Researcher: The target is a bacterial DUF3471 domain-containing protein, possibly just one domain of it, and the site mixes greasy strand residues with loops rich in glutamine, asparagine and serine. How can an antibody Fv cover the nonpolar patches while still giving those polar groups partners?

The target sequence is: MLKTLGVDTSELLPEISVDSETLDSYLGRYALSPNFVLTVTREGKQLMVQATGQSNFPVFPRAKHRFYYKVVQAELLFSVTDDGKVESVTLLQNGQEMPGKKLED

The starting heavy and light variable domains are: VH: EVQLVESGGGLVQPGRSLRLSCAASGFTFSDYGMHWVRQAPGKGLEWVSGIRWENNNKGYADSVKGRFTISRDNAKNSLYLQMNSLRAEDTALYYCAKDLPPKSLSGHVLGVWGQGTMVTVSS VL: DIQMTQSPSSVSASVGDRVTITCRATQGIYIFLAWYQQKPGKAPKLLIYAAKKLQSGVPSRFSGSGSGTDFTLTISSLQPEDFATYYCQQYDSLLLTFGGGTKVEIK

Co-folded model of the target and the binder:
């Protein structure tokens, strides 16, 4: 299921939507390295991600636990346990997979 | 072909100012972060400053912070470095460098370099 | 700031030798490390990024390895055109820093 406003009208694919409880599970900070942190927040049902020193960008559902940027060629894949705990995220860009551990706060 | 051509170097006295330019061609300039790196004669490489693609966010090495200003003009495919309050230790060959990937979210890899412009700060 | 320490500062080797250069970061930088080659009188040239990814057009005798704090550039069979100074550079921080360089001389 694709997101509500993020319905992909360019392809005949099933709509991807993500409920609020699942969106809330992604929120937090993820350290790809000590100096490169992704901060995941939400604005309503829109998931937002800010990398260290950069603007806050919207990301859109592509598949289960998988989101993509529209402003750049990059994807995020959240690692979620069987009981729904989000442990990490992986940034996929430029042929690299850059995992980041979710920081405890 | 990607090309970066620096200009504006020269001999200046301490405390004076100088403005470096870098003319870029062969790529979509506005999609890439751009950098200045310097090399004092006989010494290693030192990153001086960088400017991002998306919001013109700027970074500076501590040694130049407050004295140097990086800027870009995307309409002219040009990168600039305004160097104020110059000191003898700013004497170096100044390179213009381009980020490897467009629109990078990660840190910066300097994929293409110019040939540099020499700045000499001496009484 | 993340400091980068290269060793050795110089090395003399014969054509065909295997040359190994190391680079150490003062804190973890994951794989965010690049290697550059600089020949006398010329601008640096990118060889390797992401610790081990070979830049297009770079000969396969160059390889990189490592993660975290310790990284290695290897030239598997030294050629006469490999006489140069090599620099590592971290890009984990937005404040980029280079190693001090390693000069490779052909015997």
């Amino acid at each position: 299921m694709l997101k509500t406003l993020g319905v992909d009208t360019s392809e005949l694919l099933p709509e991807i939507s993500v409920d609020s409880e699942t969106l809330d599970s992604y929120l937090g900070r993820y350290a790809l390295s000590p100096n490169f942190v992704l901060t995941v927040t939400r604005e309503g049902k829109q998931l937002m991600v800010q990398a260290t020193g950069q603007s806050n960008f919207p990301v859109f559902p592509r598949a289960k636990h998988r989101f993509y940027y529209k402003v750049v060629q990059a994807e995020l894949l959240f690692s979620v346990t069987d009981d729904g705990k989000v442990e990490s995220v992986t940034l996929l860009q430029n042929g690299q997979e850059m995992p980041g551990k979710k920081l405890e706060d | 072909e990607v090309q970066l051509v620096e200009s504006g170097g020269g001999l200046v006295q301490p405390g004076r100012s100088l403005r470096l330019s870098c003319a870029a061609s062969g790529f979509t300039f506005s999609d890439y972060g751009m950098h200045w790196v310097r090399q004092a004669p006989g010494k290693g490489l030192e990153w001086v400053s960088g400017i991002r693609w998306e919001n013109n966010n700027k970074g500076y090495a501590d040694s130049v912070k407050g004295r140097f200003t990086i800027s870009r003009d995307n309409a002219k495919n040009s990168l600039y470095l305004q160097m104020n309050s110059l000191r003898a230790e700013d004497t170096a060959l100044y390179y213009c460098a381009k980020d490897l990937p467009p629109k990078s979210l990660s840190g910066h890899v300097l994929g293409v370099w110019g040939q540099g412009t020499m700045v000499t700060v001496s009484s | 700031d993340i400091q980068m320490t290269q060793s050795p500062s110089s090395v003399s080797a014969s054509v065909g030798d295997r040359v190994t250069i190391t680079c150490r970061a003062t804190q973890g930088i994951y794989i965010f490390l690049a290697w550059y080659q600089q020949k006398p009188g010329k601008a640096p040239k990118l060889l390797i990024y992401a610790a081990k990814k070979l830049q297009s057009g770079v000969p396969s005798r160059f390889s990189g390895s490592g993660s975290g704090t310790d990284f290695t550039l290897t030239i598997s069979s030294l050629q006469p055109e490999d006489f140069a100074t090599y620099y590592c550079q971290q890009y984990d921080s937005l404040l980029l820093t280079f190693g001090g360089g390693t000069k490779v001389e052909i015997k």

Modeller: It needs side chains that suit each patch in both shape and chemistry. All the structures and outcomes here are computed predictions, with no experimental check. Numbering runs sequentially along each chain, not by an antibody scheme. Antibody residues are labelled heavy or light, and each variant is compared with the parent sequence, the best design up to that point.

Researcher: What does heavy Ser104Asn do in CDR-H3?

Modeller: The variant is predicted to bind more weakly. Serine only grazes target Gln54, Gln93 and Asn94, and asparagine does the same, so the contacts don't explain the loss. The parent sequence keeps serine.

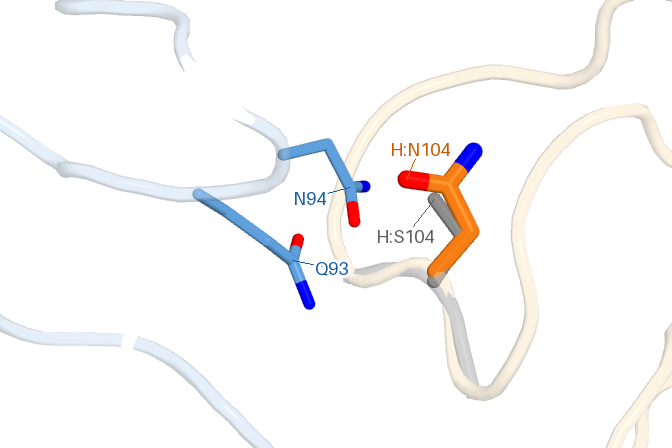
Heavy Ser104Asn near target Gln93 and Asn94, with the old side chain gray, the new one orange and target residues blue. The close-ups each come from a single predicted structure, whose polar contacts are dashed; the text goes by what most predictions agree on, which may be fewer bonds.

Researcher: And its neighbor, with heavy Leu105Tyr?

Modeller: Predicted affinity is much lower. Leucine nestles among target Phe57, Tyr69, Val72, Leu91 and Gln93, while its backbone hydrogen-bonds to Gln54 and Gln93. With tyrosine, the complex cannot be placed reliably. A long, rigid ring with a polar tip probably doesn't fit this largely nonpolar pocket.

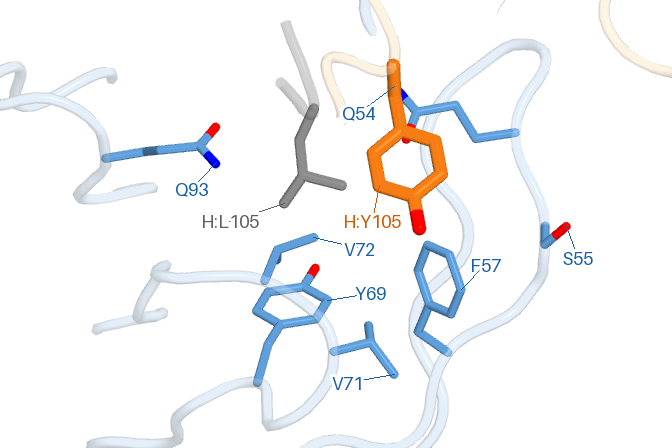
Heavy Leu105Tyr, superposed on the earlier design's pose, with target Gln54, Phe57, Tyr69, Val72 and Gln93.

Researcher: Moving to CDR-H2, how does heavy Glu54Asp fare?

Modeller: It is predicted to bind far more weakly. Glutamate hydrogen-bonds to both the side chain and backbone of target Ser55 and rests against Phe57. Aspartate gives no dependable binding geometry. It keeps the charge but is a methylene shorter, which suggests that reach matters.

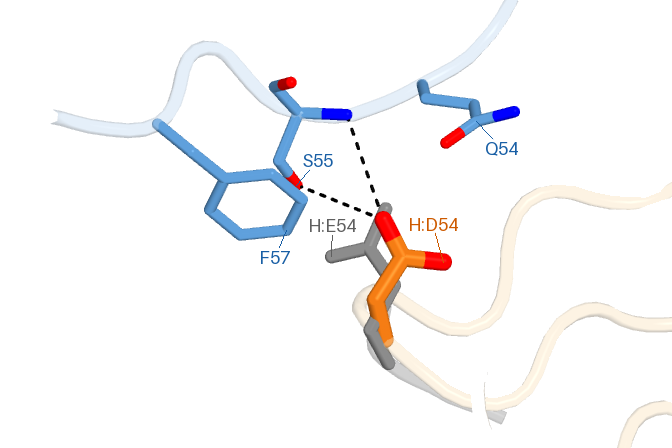
Heavy Glu54Asp beside target Gln54, Ser55 and Phe57.

Researcher: What about heavy Glu54Arg?

Modeller: Predicted affinity falls sharply, and the arrangement of the complex is uncertain. Arginine has length, but it donates hydrogen bonds where glutamate accepts them, so it is probably a poor partner for target Ser55. Glutamate stays.

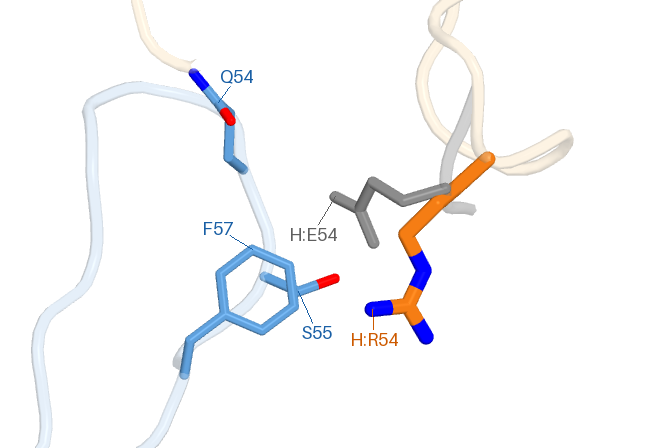
Heavy Glu54Arg with target Gln54, Ser55 and Phe57.

Researcher: What happens with heavy Leu105Ile?

Modeller: Predicted affinity is about the same. Isoleucine preserves the backbone hydrogen bonds and still meets target Tyr69, Val72 and Gln93, trading contact with Phe57 and Leu91 for contact with Gln54. The pocket seems to tolerate different branching in an aliphatic side chain of the same size. With no clear gain, leucine is retained.

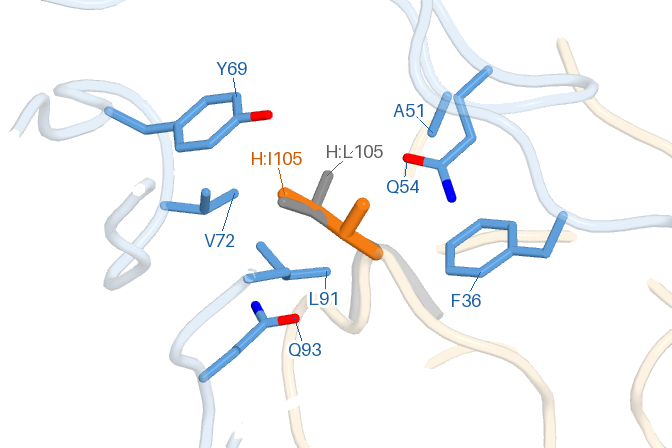
Heavy Leu105Ile among target Phe36, Gln54, Tyr69, Val72, Leu91 and Gln93.

Researcher: In CDR-L1, what is the effect of light Tyr30Asp?

Modeller: This variant is predicted to bind more weakly. Tyrosine lies against target Pro99, a common pairing of an aromatic face with a proline ring. Aspartate has no trustworthy placement to inspect, but a short, charged side chain is unlikely to reproduce what tyrosine offers there.

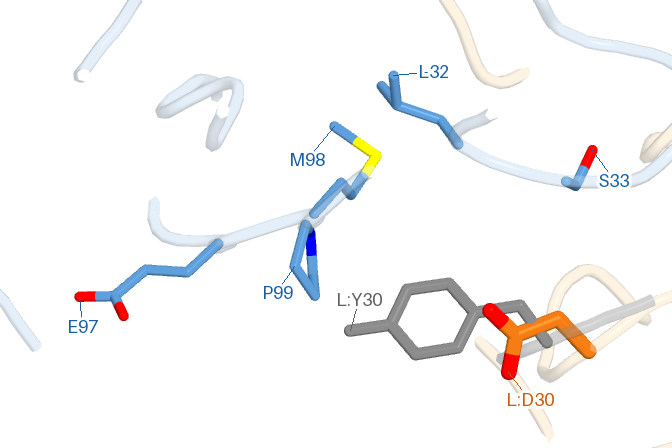
Light Tyr30Asp near target Glu97, Met98 and Pro99.

Researcher: And light Asp92Arg, in CDR-L3?

Modeller: Predicted affinity is lower. Aspartate hydrogen-bonds to target Ser33 and Asn35, whereas the arginine variant settles into no convincing orientation. A flexible, positively charged side chain may give up those bonds without supplying anything in return.

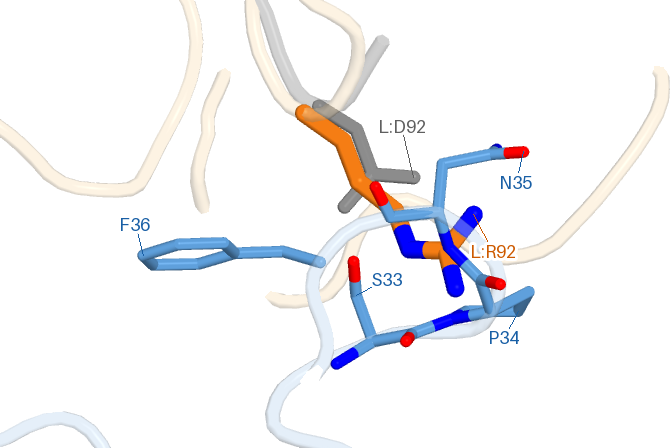
Light Asp92Arg, superposed on the earlier design's pose, beside target Ser33, Pro34, Asn35 and Phe36.

Researcher: How about heavy Arg52Asn?

Modeller: It is predicted to bind more weakly. This CDR-H2 arginine lies against target Gln54, and the much shorter asparagine may not reach that far. That is only an inference, since the variant's modelled complex is unreliable.

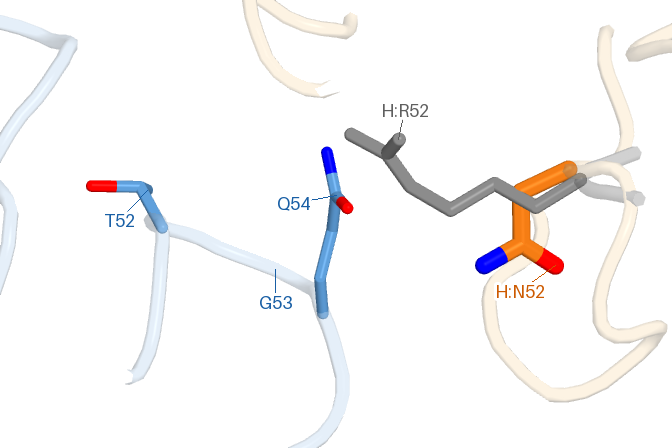
Heavy Arg52Asn near target Thr52, Gly53 and Gln54.

Researcher: What does heavy Leu105Thr give?

Modeller: Much lower predicted affinity, with no well-defined complex. Threonine branches like the tolerated isoleucine, but it is smaller and carries a hydroxyl. It probably underfills the space that leucine occupies between target Tyr69, Val72 and Leu91, and brings a polar group into greasy surroundings.

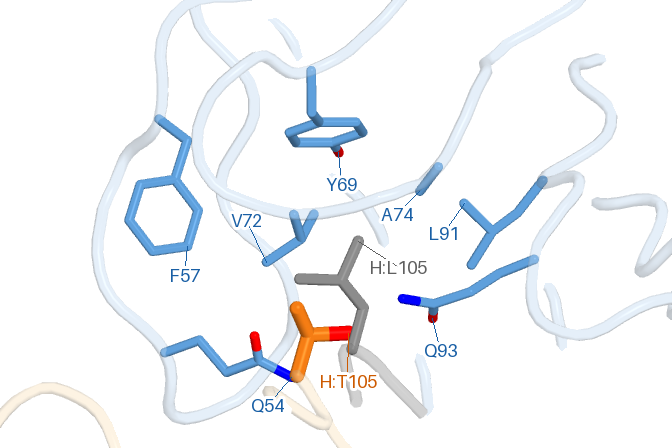
Heavy Leu105Thr, superposed on the earlier design's pose, among target Phe57, Tyr69, Val72, Leu91 and Gln93.

Researcher: And light Tyr30Phe?

Modeller: The variant is predicted to bind more weakly, and its placement is doubtful. Phenylalanine keeps a ring that could meet target Pro99, so the missing hydroxyl may matter. The parent's contacts show no hydrogen bond from that hydroxyl, though, and leave the reason open. The starting design is still the parent sequence.

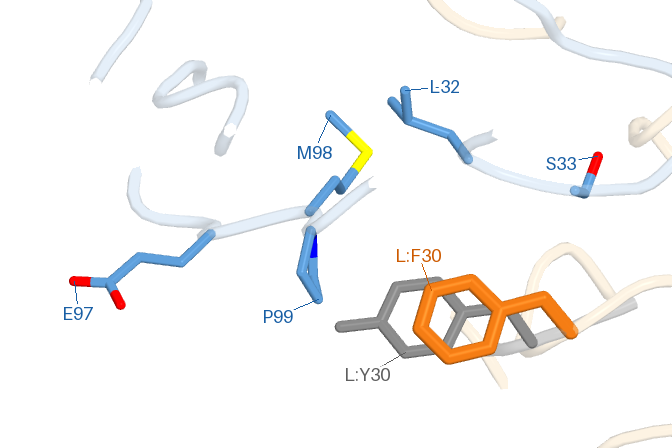
Light Tyr30Phe near target Glu97, Met98 and Pro99.

Researcher: Back in CDR-H3, what does heavy Pro101Phe do?

Modeller: It is predicted to bind more tightly and becomes the parent sequence. Both residues touch target Asn94, but phenylalanine may offer its amide a broader, flatter surface. Removing proline could also let the loop adjust. Elsewhere, heavy Arg52 gains a hydrogen bond to target Gln54 and light Asp92 settles against Asn35, while the side-chain contact of heavy Leu105 with Gln93 fades.

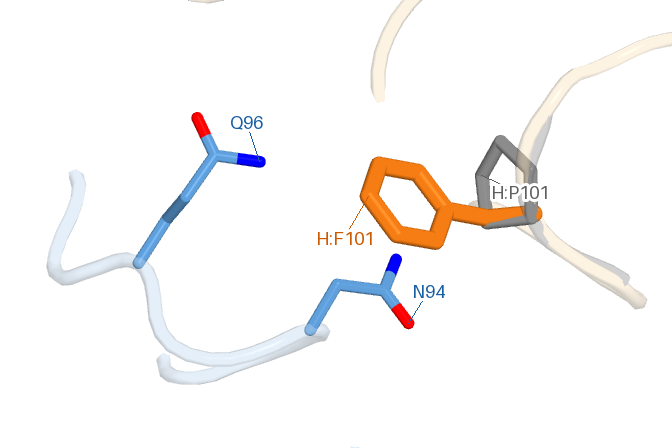
Heavy Pro101Phe beside target Asn94 and Gln96.

Researcher: What about light Gln27Tyr, in CDR-L1?

Modeller: Predicted affinity is essentially unchanged. Glutamine only brushes target Pro34 and Asn35, and tyrosine makes no consistent contact, as suits a position at the rim. Light Tyr30 gains a hydrogen bond to the target Glu97 backbone, heavy Trp53 meets Val71, and light Ala50 meets Gln96, while light Asp92 no longer rests against Asn35. These shifts bring no clear benefit, so glutamine stays.

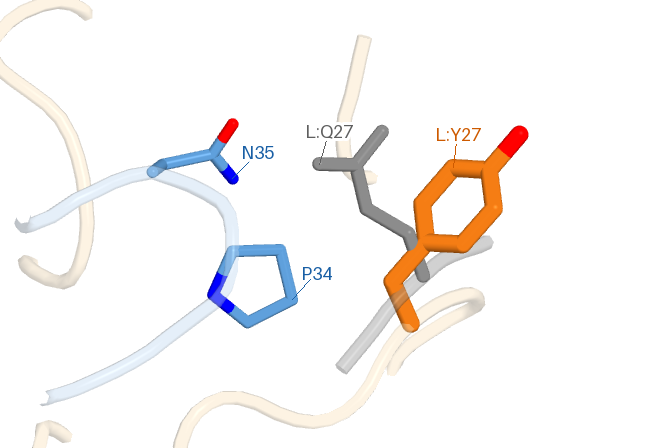
Light Gln27Tyr near target Pro34 and Asn35.

Researcher: How does heavy Lys103Val fare?

Modeller: It is predicted to bind far more weakly. This CDR-H3 lysine lies against target Val72, and its backbone hydrogen-bonds to Gln93. Valine leaves the complex poorly determined. It may be too short to replace lysine's long hydrocarbon stem, or its branching near the backbone may disturb the loop.

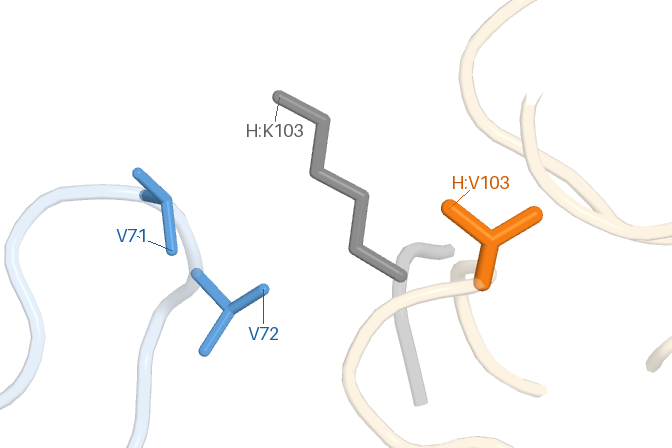
Heavy Lys103Val, superposed on the earlier design's pose, near target Val71 and Val72.

Researcher: And heavy Phe101Leu?

Modeller: Predicted affinity is lower. Leucine still touches target Asn94, and heavy Ser106 even gains contact with Met98, so the contacts alone don't account for it. Since both leucine and proline trail phenylalanine, a flat aromatic face may suit Asn94 better than an aliphatic one.

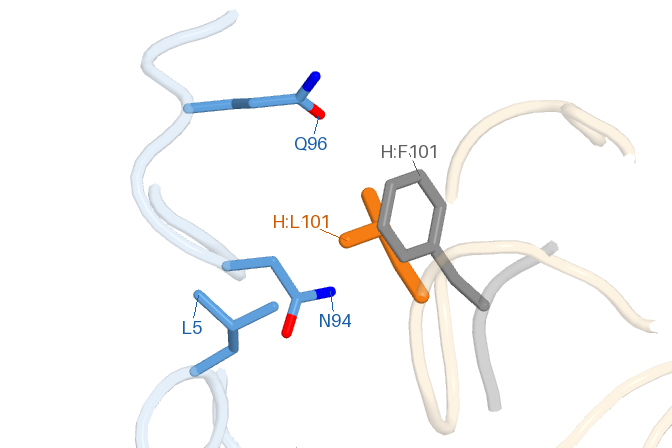
Heavy Phe101Leu with target Leu5, Asn94 and Gln96.

Researcher: What happens with heavy Glu54Asn?

Modeller: The variant is predicted to bind more weakly. Asparagine loses glutamate's hydrogen bonding to target Ser55 and only skims Phe57, again suggesting too little reach. Other contacts go too: heavy Arg52 loses its hydrogen bond to target Gln54, heavy Leu105 leaves Phe57, and light Asp92 no longer rests against Asn35.

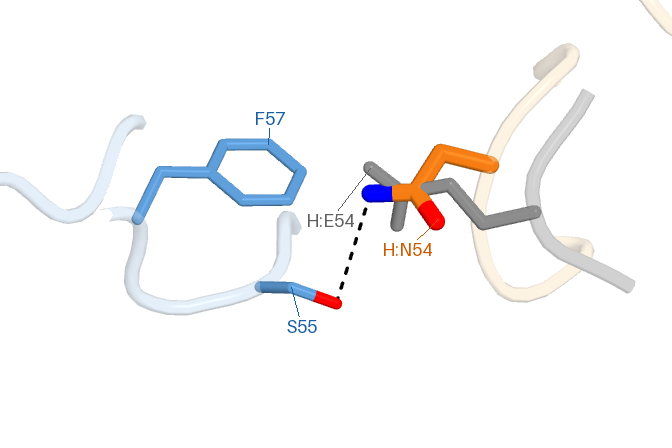
Heavy Glu54Asn beside target Ser55 and Phe57.

Researcher: And heavy Phe101Tyr?

Modeller: It is predicted to bind about as tightly as the parent sequence. Tyrosine sits against target Asn94 just as phenylalanine does, and its hydroxyl finds no new partner. That supports the idea that the ring is the useful part. Phenylalanine is kept.

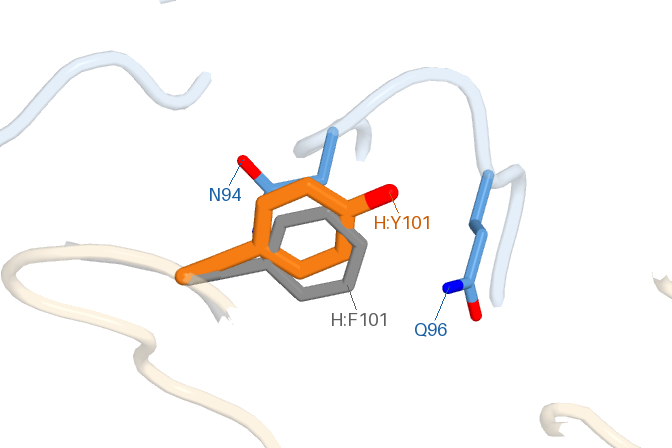
Heavy Phe101Tyr beside target Asn94 and Gln96.

Researcher: What does light Asp92Tyr do?

Modeller: Predicted affinity is much higher, and this variant becomes the parent sequence. Aspartate's contacts were confined to target Ser33 and Asn35. Tyrosine gives up Asn35 but spreads across Leu32, Ser33, Pro34 and Met98. It hydrogen-bonds to the Leu32 backbone, and its own backbone bonds to Ser33. The gain plausibly comes from covering nonpolar surface while still satisfying polar groups, which neither aspartate nor arginine seems suited to do.

Elsewhere, heavy Asn55 gains a hydrogen bond to the target Gly53 backbone and heavy Asn57 rests against that glycine. Light Phe32 trades target Phe36 for Gln96, and heavy Leu105 loses contact with Phe57.

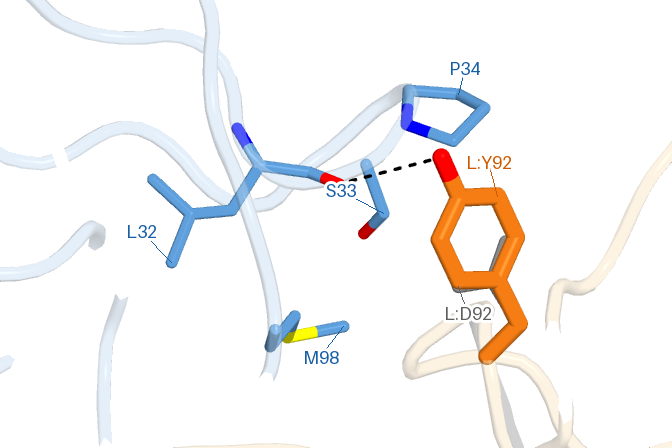
Light Asp92Tyr, with the earlier binder superposed on the variant's pose, among target Leu32, Ser33, Pro34 and Met98.

Researcher: How does heavy Glu54Asp fare in this parent sequence?

Modeller: Once more it is predicted to bind far more weakly. Glutamate hydrogen-bonds to the side chain and backbone of target Ser55 and leans on Phe57, whereas aspartate makes only glancing contact with Gln54 and Ser55. The shorter side chain apparently cannot put its carboxylate in place, so glutamate stays.

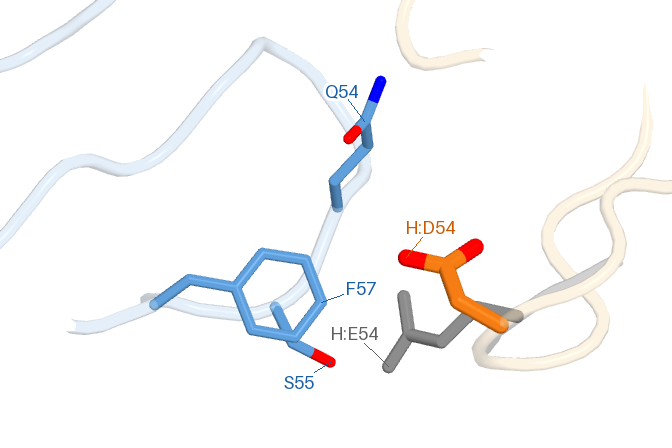
Heavy Glu54Asp near target Gln54, Ser55 and Phe57.

Researcher: Which design comes out best overall?

Modeller: The one carrying heavy Pro101Phe and light Asp92Tyr. It is predicted to bind much more tightly than the starting design, and its interface is modelled with confidence.

Its sequences are: VH: EVQLVESGGGLVQPGRSLRLSCAASGFTFSDYGMHWVRQAPGKGLEWVSGIRWENNNKGYADSVKGRFTISRDNAKNSLYLQMNSLRAEDTALYYCAKDLFPKSLSGHVLGVWGQGTMVTVSS VL: DIQMTQSPSSVSASVGDRVTITCRATQGIYIFLAWYQQKPGKAPKLLIYAAKKLQSGVPSRFSGSGSGTDFTLTISSLQPEDFATYYCQQYYSLLLTFGGGTKVEIK

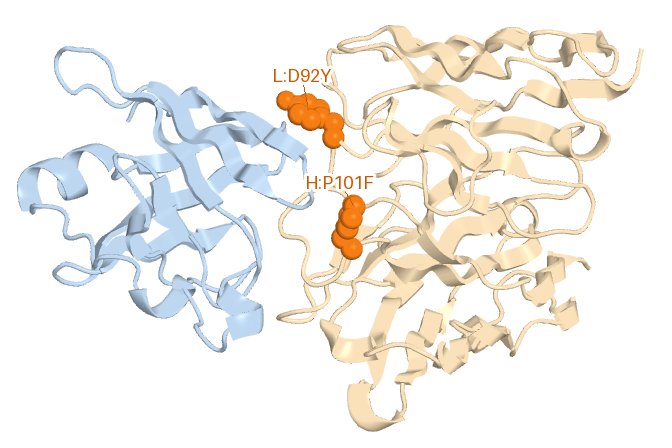
The whole final complex, with the target pale blue, the binder pale orange and side chains that differ from the start as orange spheres.

Researcher: So what does this target want from a binder?

Modeller: The predictions favor a medium-sized aliphatic residue, leucine or isoleucine, at heavy 105, in the pocket by target Tyr69 and Val72, with its backbone bonded to Gln54 and Gln93. At heavy 54 they favor glutamate, which can reach target Ser55 and accept its hydrogen bonds. They also favor aromatic rings around this center: tyrosine at light 92 across target Leu32, Pro34 and Met98, phenylalanine or tyrosine at heavy 101 against Asn94, and tyrosine at light 30 against Pro99. The long side chains of heavy Arg52 and Lys103 are worth keeping, as is the small heavy Ser104.

They argue against a bulky ring or a small polar residue at heavy 105, a shorter or positive side chain at heavy 54, arginine at light 92, and aspartate or phenylalanine at light 30. A ring at light 27, where it finds no steady partner, brings no predicted gain.